Client: My target is an arsenate reductase from Actinomycetes, possibly just one domain of it: MTSWTPDACTLPTAEQPLRVAEFDALFADAVQRVERPGDGRLRLVLDGAAEERARELAERETRCCSFFTFAFTSAREGEDTVVMEVTVPDEHAAVVEAMADRAEAVRSTS

My starting design is a 94-residue minibinder: NEEDEELTPEERREVRRWIRILERLLRRFERSARRLGVPGALRDIRELRRLLRLLRRARTRRAKRELIERIAFLYDRIVRRLEYYRRKAEEAAQ

Predicted starting complex, target first:
Amino acid sequence: MTSWTPDACTLPTAEQPLRVAEFDALFADAVQRVERPGDGRLRLVLDGAAEERARELAERETRCCSFFTFAFTSAREGEDTVVMEVTVPDEHAAVVEAMADRAEAVRSTS
Amino acid sequence: NEEDEELTPEERREVRRWIRILERLLRRFERSARRLGVPGALRDIRELRRLLRLLRRARTRRAKRELIERIAFLYDRIVRRLEYYRRKAEEAAQ
């Protein structure tokens, strides 16, 4: 089981592997860069083509694990990218660090 | 009991979508495992593909749950092992 799925989430145990695989697929397909601002924050720079897919996935995750906050912003003028920022309360900061580690590991497998 | 019930058409569609996601990931993992020479990863990937074929044919919620548990365990092992050897390769290149 992945290390970033915390006990505080309400996702049933049988569904956790599905959500992890969905995030892994996003990471493998679309993550160009992982940035770690610190203090429970993670920034994923994504291919712009993945924005709708990433928003849908974030919406599903928020419904089952409400301590996640997802925000999307355009990265830079002239780049076809979107920044997905993941924020958690301080007591869950290890979750975003583990998610960042996972995103880095999976985007590197191609 | 409810675990012995047949999967609904919607549940079958969700399983097929998940299998497609995993099959795509496994192609990426296979390329990485070959590039890095990761011990045991190709064997684990073959076994995971076998389990996915069984999952596609699963008819009950019990069969689905049991297969997903086995798949999740093996999937996580593959990812962890790939990550370990990737880091080792990066360290050797410094």
């Amino acid at each position: 089981m992945t290390s970033w799925t915390p006990d505080a989430c309400t996702l049933p145990t049988a569904e956790q592997p599905l959500r992890v695989a969905e995030f892994d697929a996003l990471f493998a397909d679309a993550v160009q860069r992982v940035e770690r601002p610190g203090d429970g924050r993670l920034r994923l720079v994504l291919d712009g083509a993945a924005e709708e897919r990433a928003r849908e996935l974030a919406e599903r995750e928020t419904r089952c694990c409400s301590f996640f906050t997802f925000a999307f912003t355009s990265a830079r003028e002239g780049e076809d990218t979107v920044v997905m920022e993941v924020t958690v309360p301080d007591e869950h900061a290890a979750v975003v660090e583990a998610m960042a580690d996972r995103a880095e590991a999976v985007r590197s497998t191609s | 009991n409810e675990e012995d019930e047949e999967l609904t058409p919607e549940e079958r569609r969700e399983v097929r979508r998940w299998i497609r996601i995993l099959e795509r990931l496994l192609r990426r993992f296979e390329r990485s495992a070959r590039r890095l020479g990761v011990p045991g990863a190709l064997r684990d990937i073959r076994e995971l593909r076998r389990l996915l074929r069984l999952l596609r044919r699963a008819r009950t919620r019990r069969a689905k749950r049991e297969l997903i548990e086995r798949i999740a365990f093996l999937y996580d092992r593959i990812v962890r092992r790939l990550e370990y050897y990737r880091r080792k390769a990066e360290e050797a290149a410094q």

Where does it sit?

Consultant: Every structure and binding outcome here is computed, with nothing measured. The site is mostly helical, spanning roughly target A14 to D29 and R102 to S110. Binder helix 1 runs along target P17, L18, A21 and A25 toward T109, with salt bridges to target E22 and D29. Binder helix 3 meets target P17, D24, R102, A105 and S108. Each round mutates the binder and is compared with the reference, the best design up to that point.

Client: Is complex formation favoured or disfavoured by E83D?

Consultant: Strongly favoured, the prediction says, so this becomes the reference. The helix 3 side chain shortens but keeps its charge and still rests against target A105, while binder R28 loses its salt bridge to target D29. A shorter acid may fit better beside that alanine, but the contacts don't explain so large a gain.

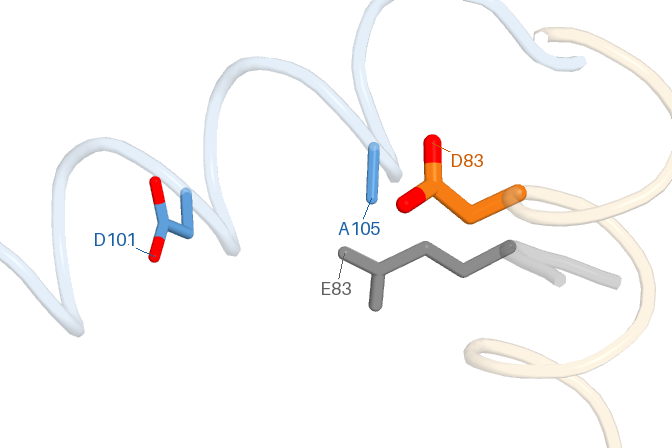
E83D near target D101 and A105, with the old side chain gray, the new one orange and target residues blue. The close-ups each come from a single predicted structure, whose polar contacts are dashed; only those that persist from model to model count as bonds in the text.

Client: Consider I21V. Does it raise, lower or preserve binding?

Consultant: It lowers predicted binding. Both side chains reach from helix 1 to target A21, but valine is a carbon smaller and probably fills the space over that small residue less well.

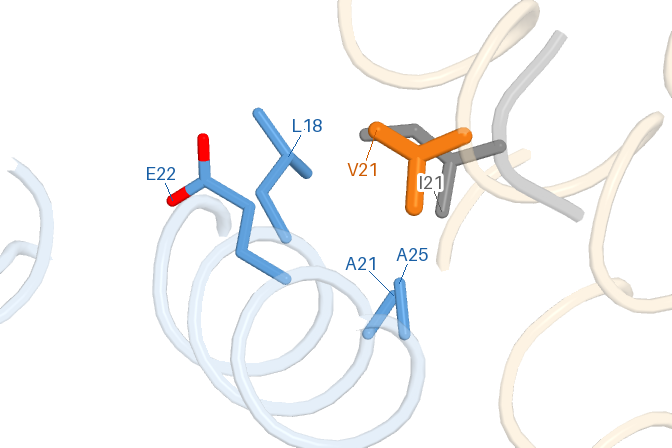
I21V among target L18, A21, E22 and A25.

Client: How would binding shift if the binder took on L25A?

Consultant: It is expected to weaken sharply. The helix 1 leucine lies against target D24, whereas alanine makes no lasting contact. Binder K64 gains a salt bridge to target E15, but binder R28, F29 and I68 all lose contacts, suggesting that leucine's bulk helps seat the whole interface.

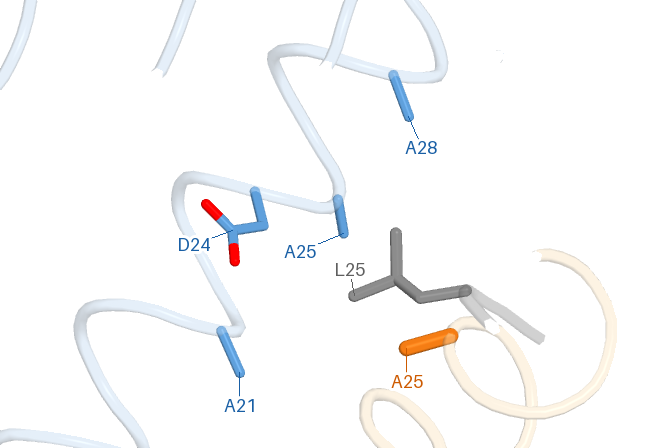
L25A beside target A21, D24, A25 and A28.

Client: Hypothetically, would I21Y, L22M and D76R together make binding worse or better?

Consultant: Much worse in the prediction, with no reliable bound arrangement. In the reference, binder I21 covers target A21, L22 grazes it, and D76 pairs with target R102. Arginine at 76 could repel that partner and tyrosine could crowd the alanine, but these effects can't be separated.

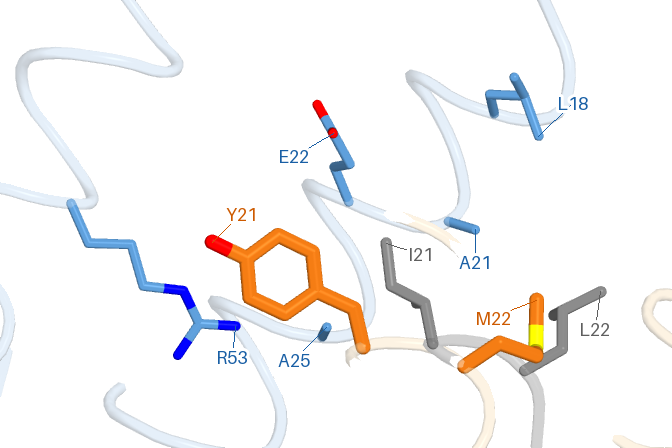
I21Y and L22M with target L18, A21, E22 and A25.

Client: Does combining R28Q, R35V and A72P hurt binding?

Consultant: Yes, modelled binding suffers badly. Binder R28 hydrogen-bonds to the backbone of target A28 and T109, while glutamine only brushes that area. Valine at 35 gives up a hydrogen bond to the target S110 backbone. Proline at 72 keeps alanine's contact with target P17 but may strain helix 3. Any of these could contribute.

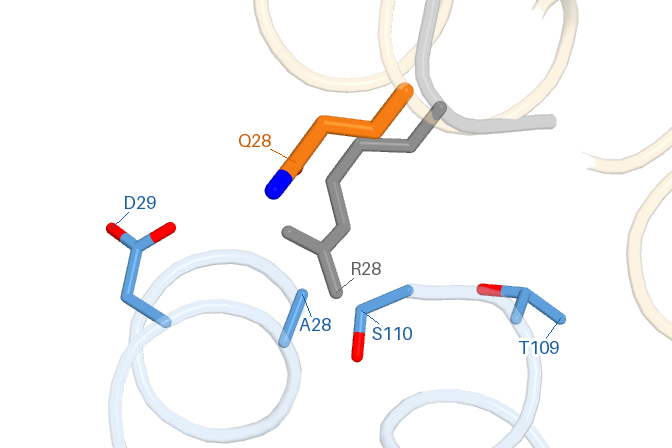
R28Q near target A28, D29, T109 and S110.

Client: Is complex formation favoured or disfavoured by I21S, L22V and V79Q together?

Consultant: Heavily disfavoured, as computed. Binder position 21 moves from target A21 to E22, while 22 still just skims target A21. Glutamine at 79 trades valine's packing against target R102 for hydrogen bonds to it and target D24, and binder D76 loses its salt bridge. The new polar contacts may not repay the lost nonpolar surface.

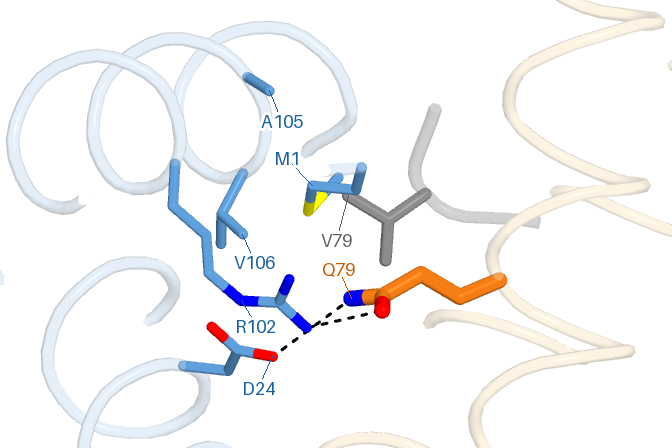
V79Q with target D24, R102, A105 and V106.

Client: Consider D76P. Does it raise, lower or preserve binding?

Consultant: Predicted binding drops steeply. The salt bridge to target R102 disappears, proline finds no stable partner, and binder V79 also leaves that arginine. Losing the charge probably matters, though proline could also distort helix 3, since it cannot donate a backbone hydrogen bond.

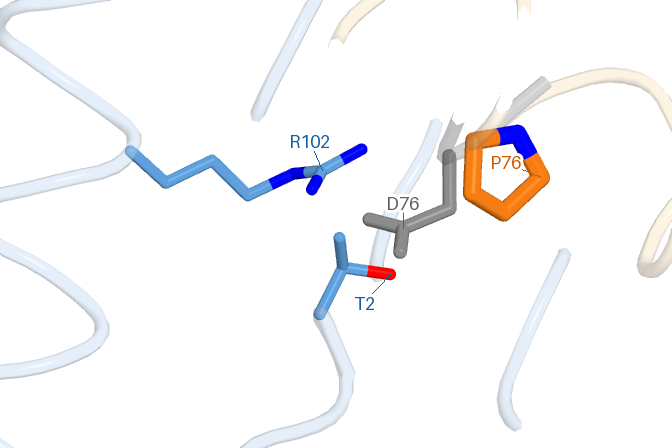
D76P near target T2 and R102.

Client: How would binding shift with A72L, V79F and D83N?

Consultant: It would likely weaken, going by the model. Leucine at 72 stays on target P17, phenylalanine at 79 spreads from target R102 to A105, V106 and T109, and asparagine at 83 leaves target A105 to hydrogen-bond with T109. However, binder D76 loses its salt bridge, and binder F29 and I68 lose their packing. Added bulk may displace established contacts.

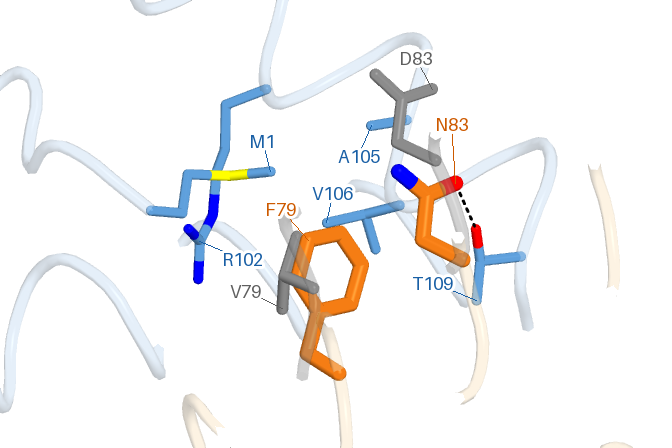
V79F and D83N with target R102, A105, V106 and T109.

Client: Hypothetically, would L22Q make binding worse or better?

Consultant: Far worse, by prediction. Leucine and glutamine both only graze target A21, so direct contacts say little. This helix 1 leucine may instead support the binder's own hydrophobic packing, a job that suits a polar amide poorly.

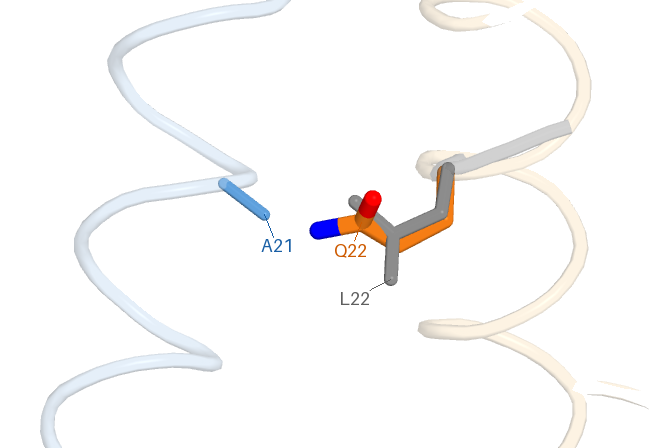
L22Q beside target A21.

Client: Does I68V hurt binding?

Consultant: No, predicted binding is essentially unchanged. Valine keeps helix 3 in contact with target P17, so isoleucine's extra carbon seems dispensable here. The reference stays as it is.

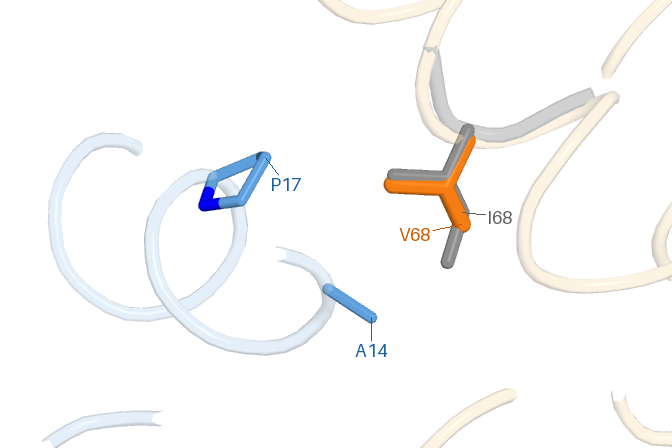
I68V near target A14 and P17.

Client: Is complex formation favoured or disfavoured by R17A, R28E and Y75A together?

Consultant: Strongly disfavoured, with no trustworthy complex predicted. In the reference, binder R17 pairs with target E22, R28 bonds to the target backbone, and Y75 both leans on and hydrogen-bonds to target D24. The alanines remove those side chains, and glutamate at 28 would bring negative charge near target D29. Their separate shares are unknown.

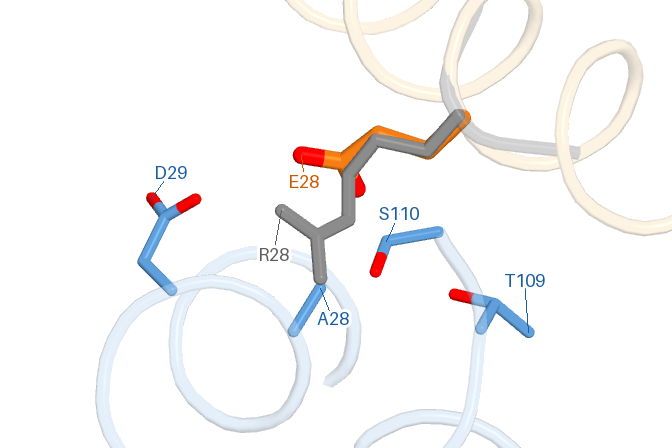
R28E, laid onto the reference's pose, with target A28, D29, T109 and S110.

Client: Consider R31H. Does it raise, lower or preserve binding?

Consultant: It roughly preserves computed binding and isn't carried forward. The helix 1 arginine only brushes target S110, and histidine has no consistent contact, so there is apparently little to lose at this edge.

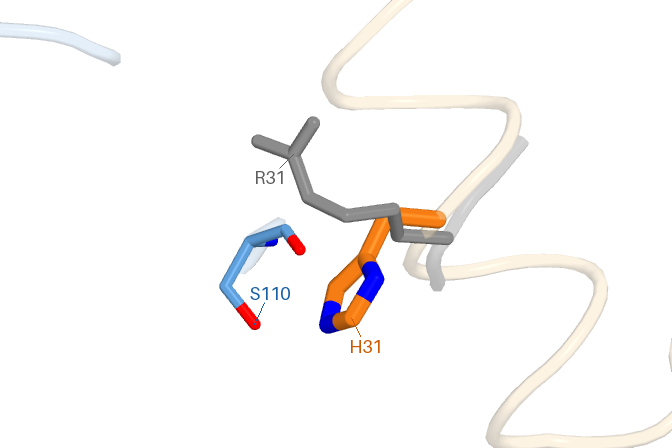
R31H near target S110.

Client: How would binding shift with R17E?

Consultant: It is predicted to stay about level, leaving the reference in place. The helix 1 arginine pairs with target E22 but also sits near positively charged target R60. Glutamate engages neither, and binder R28 regains its bridge to target D29. These gains and losses may cancel.

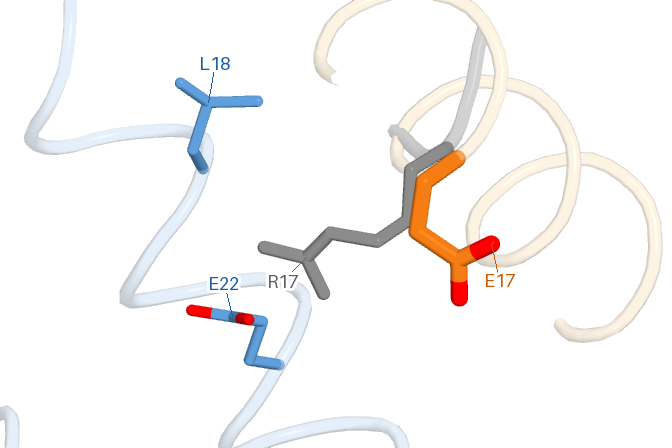
R17E beside target L18 and E22.

Client: Hypothetically, would W18I make binding worse or better?

Consultant: Much worse, as modelled. Tryptophan on helix 1 covers target P17 and L18, whereas isoleucine touches L18 and E22 and leaves the proline. Binder V79 also loses target R102. A broad aromatic ring probably suits the proline better than a compact branched chain does.

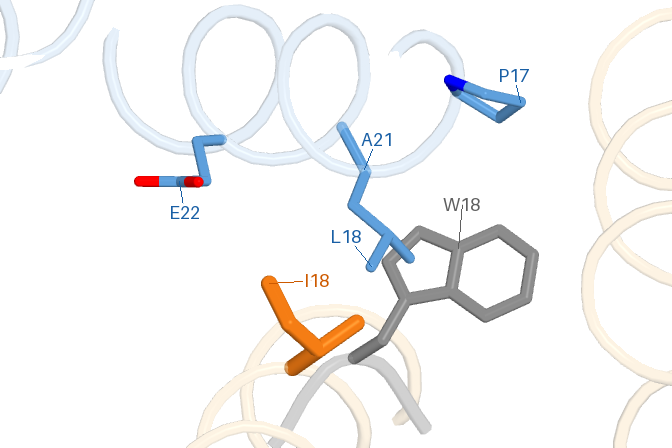
W18I with target P17, L18, A21 and E22.

Client: Does L22D hurt binding?

Consultant: Yes, predicted binding falls. Aspartate skims target A21 much as leucine does, and new contacts, including a salt bridge from binder K64 to target E15, don't make up the difference. This again suggests a nonpolar supporting role for position 22, though the contacts don't show why glutamine costs more.

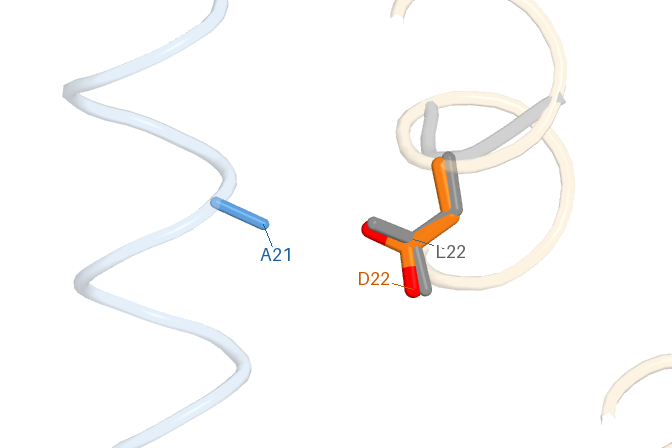
L22D beside target A21.

Client: Is complex formation favoured or disfavoured by A72P alone?

Consultant: Disfavoured in the model. Proline touches target P17 as alanine does, but binder V79 slips off target R102, perhaps because helix 3 bends. The drop is smaller than with R28Q and R35V included, so that pair seems to add a cost.

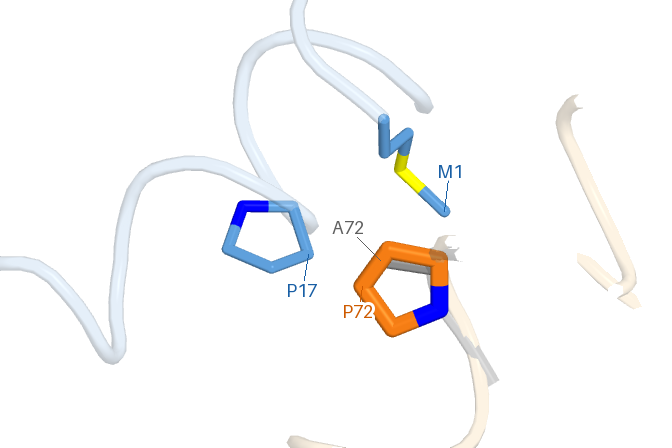
A72P near target M1 and P17.

Client: Consider I21T, F29L and D76W together. Do they raise, lower or preserve binding?

Consultant: They lower predicted binding greatly, and no dependable placement emerges. The original binder residues meet target A21, T109 and R102, respectively. Threonine adds polarity, leucine removes a ring and tryptophan cannot form a salt bridge, but no single mutation can be blamed.

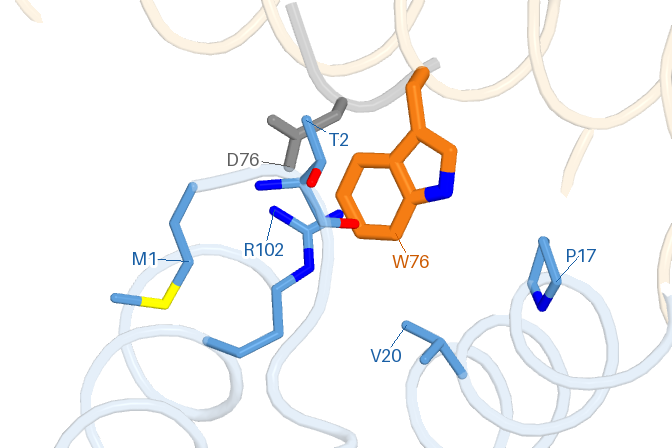
D76W with target P17, V20 and R102.

Client: How would binding shift with E14F, W18Y and S32A?

Consultant: It is expected to strengthen, making this the new reference. Along helix 1, glutamate at 14 has no regular partner, while phenylalanine lies against target E15 and L18. Tyrosine at 18 keeps target P17 and L18 and adds A21. Alanine at 32 retains serine's contact with target T109 and adds S110. Wider nonpolar coverage is a plausible cause, but the credit belongs to the set.

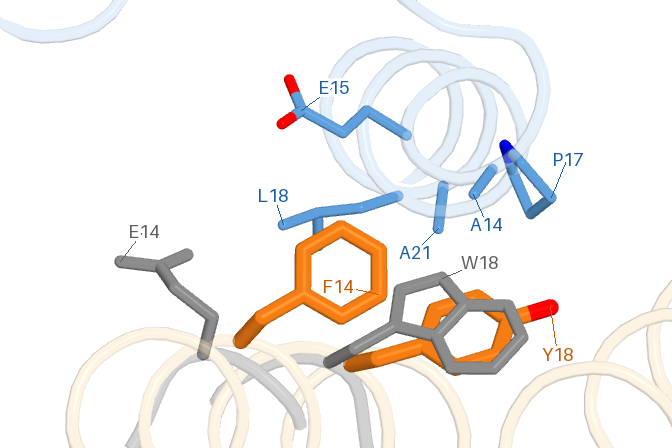
W18Y and E14F with target E15, P17, L18 and A21.

Client: Hypothetically, would R28Y make binding worse or better?

Consultant: Better, by prediction, so it is carried forward. Arginine touches target A28 and hydrogen-bonds to the backbone there and at T109. Tyrosine instead lies across target A28, T109 and S110 and hydrogen-bonds to D29, while binder R35 switches its backbone bond from target S110 to S108. A ring with a polar tip seems to suit these small residues bordered by an acid.

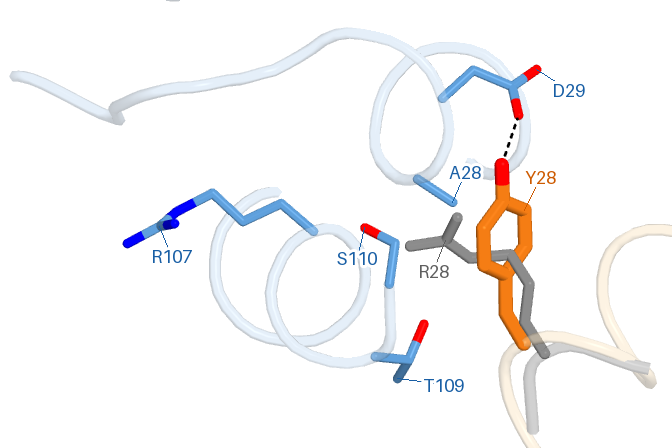
R28Y with target A28, D29, T109 and S110.

Client: Which design is best overall?

Consultant: The one carrying E14F, W18Y, R28Y, S32A and E83D. It has a confidently modelled interface and is predicted to bind far better than the start: NEEDEELTPEERRFVRRYIRILERLLRYFERAARRLGVPGALRDIRELRRLLRLLRRARTRRAKRELIERIAFLYDRIVRRLDYYRRKAEEAAQ

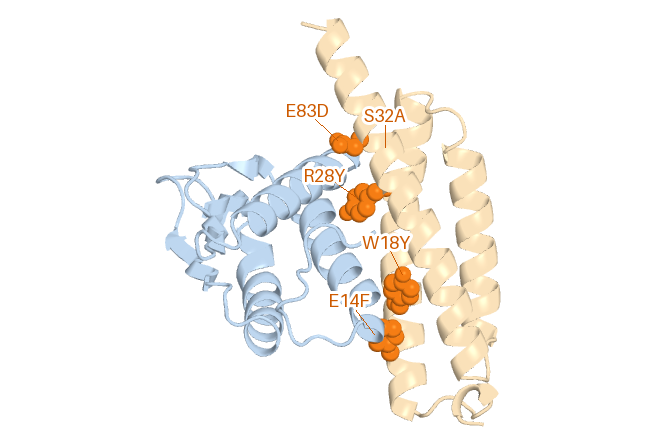
The whole final complex, with the target pale blue, the binder pale orange and side chains that differ from the start as orange spheres.

Client: So what does this target want from a binder?

Consultant: The predictions favour substantial, mostly nonpolar side chains along binder helix 1: an aromatic at 18 over target P17 and L18, isoleucine at 21 over target A21, leucine at 25 against target D24 and A25, and tyrosine at 28 reaching target D29. Leucine at 22 appears to provide support. F14 and A32 belong to the best design, though their individual value is unresolved.

On helix 3, they favour aspartate at 76 paired with target R102 and aspartate over glutamate at 83 beside target A105. Binder Y75 and V79 hold target D24 and R102, but change only in combinations, so the case for them is less direct. Binder positions 17, 31 and 68 tolerate the substitutions tried.

The predictions argue against shrinking binder 21 or 25, making 22 polar, replacing the ring at 18 with isoleucine, or putting proline at 72 or 76. Extra contacts offer no guarantee when they come at the expense of established ones.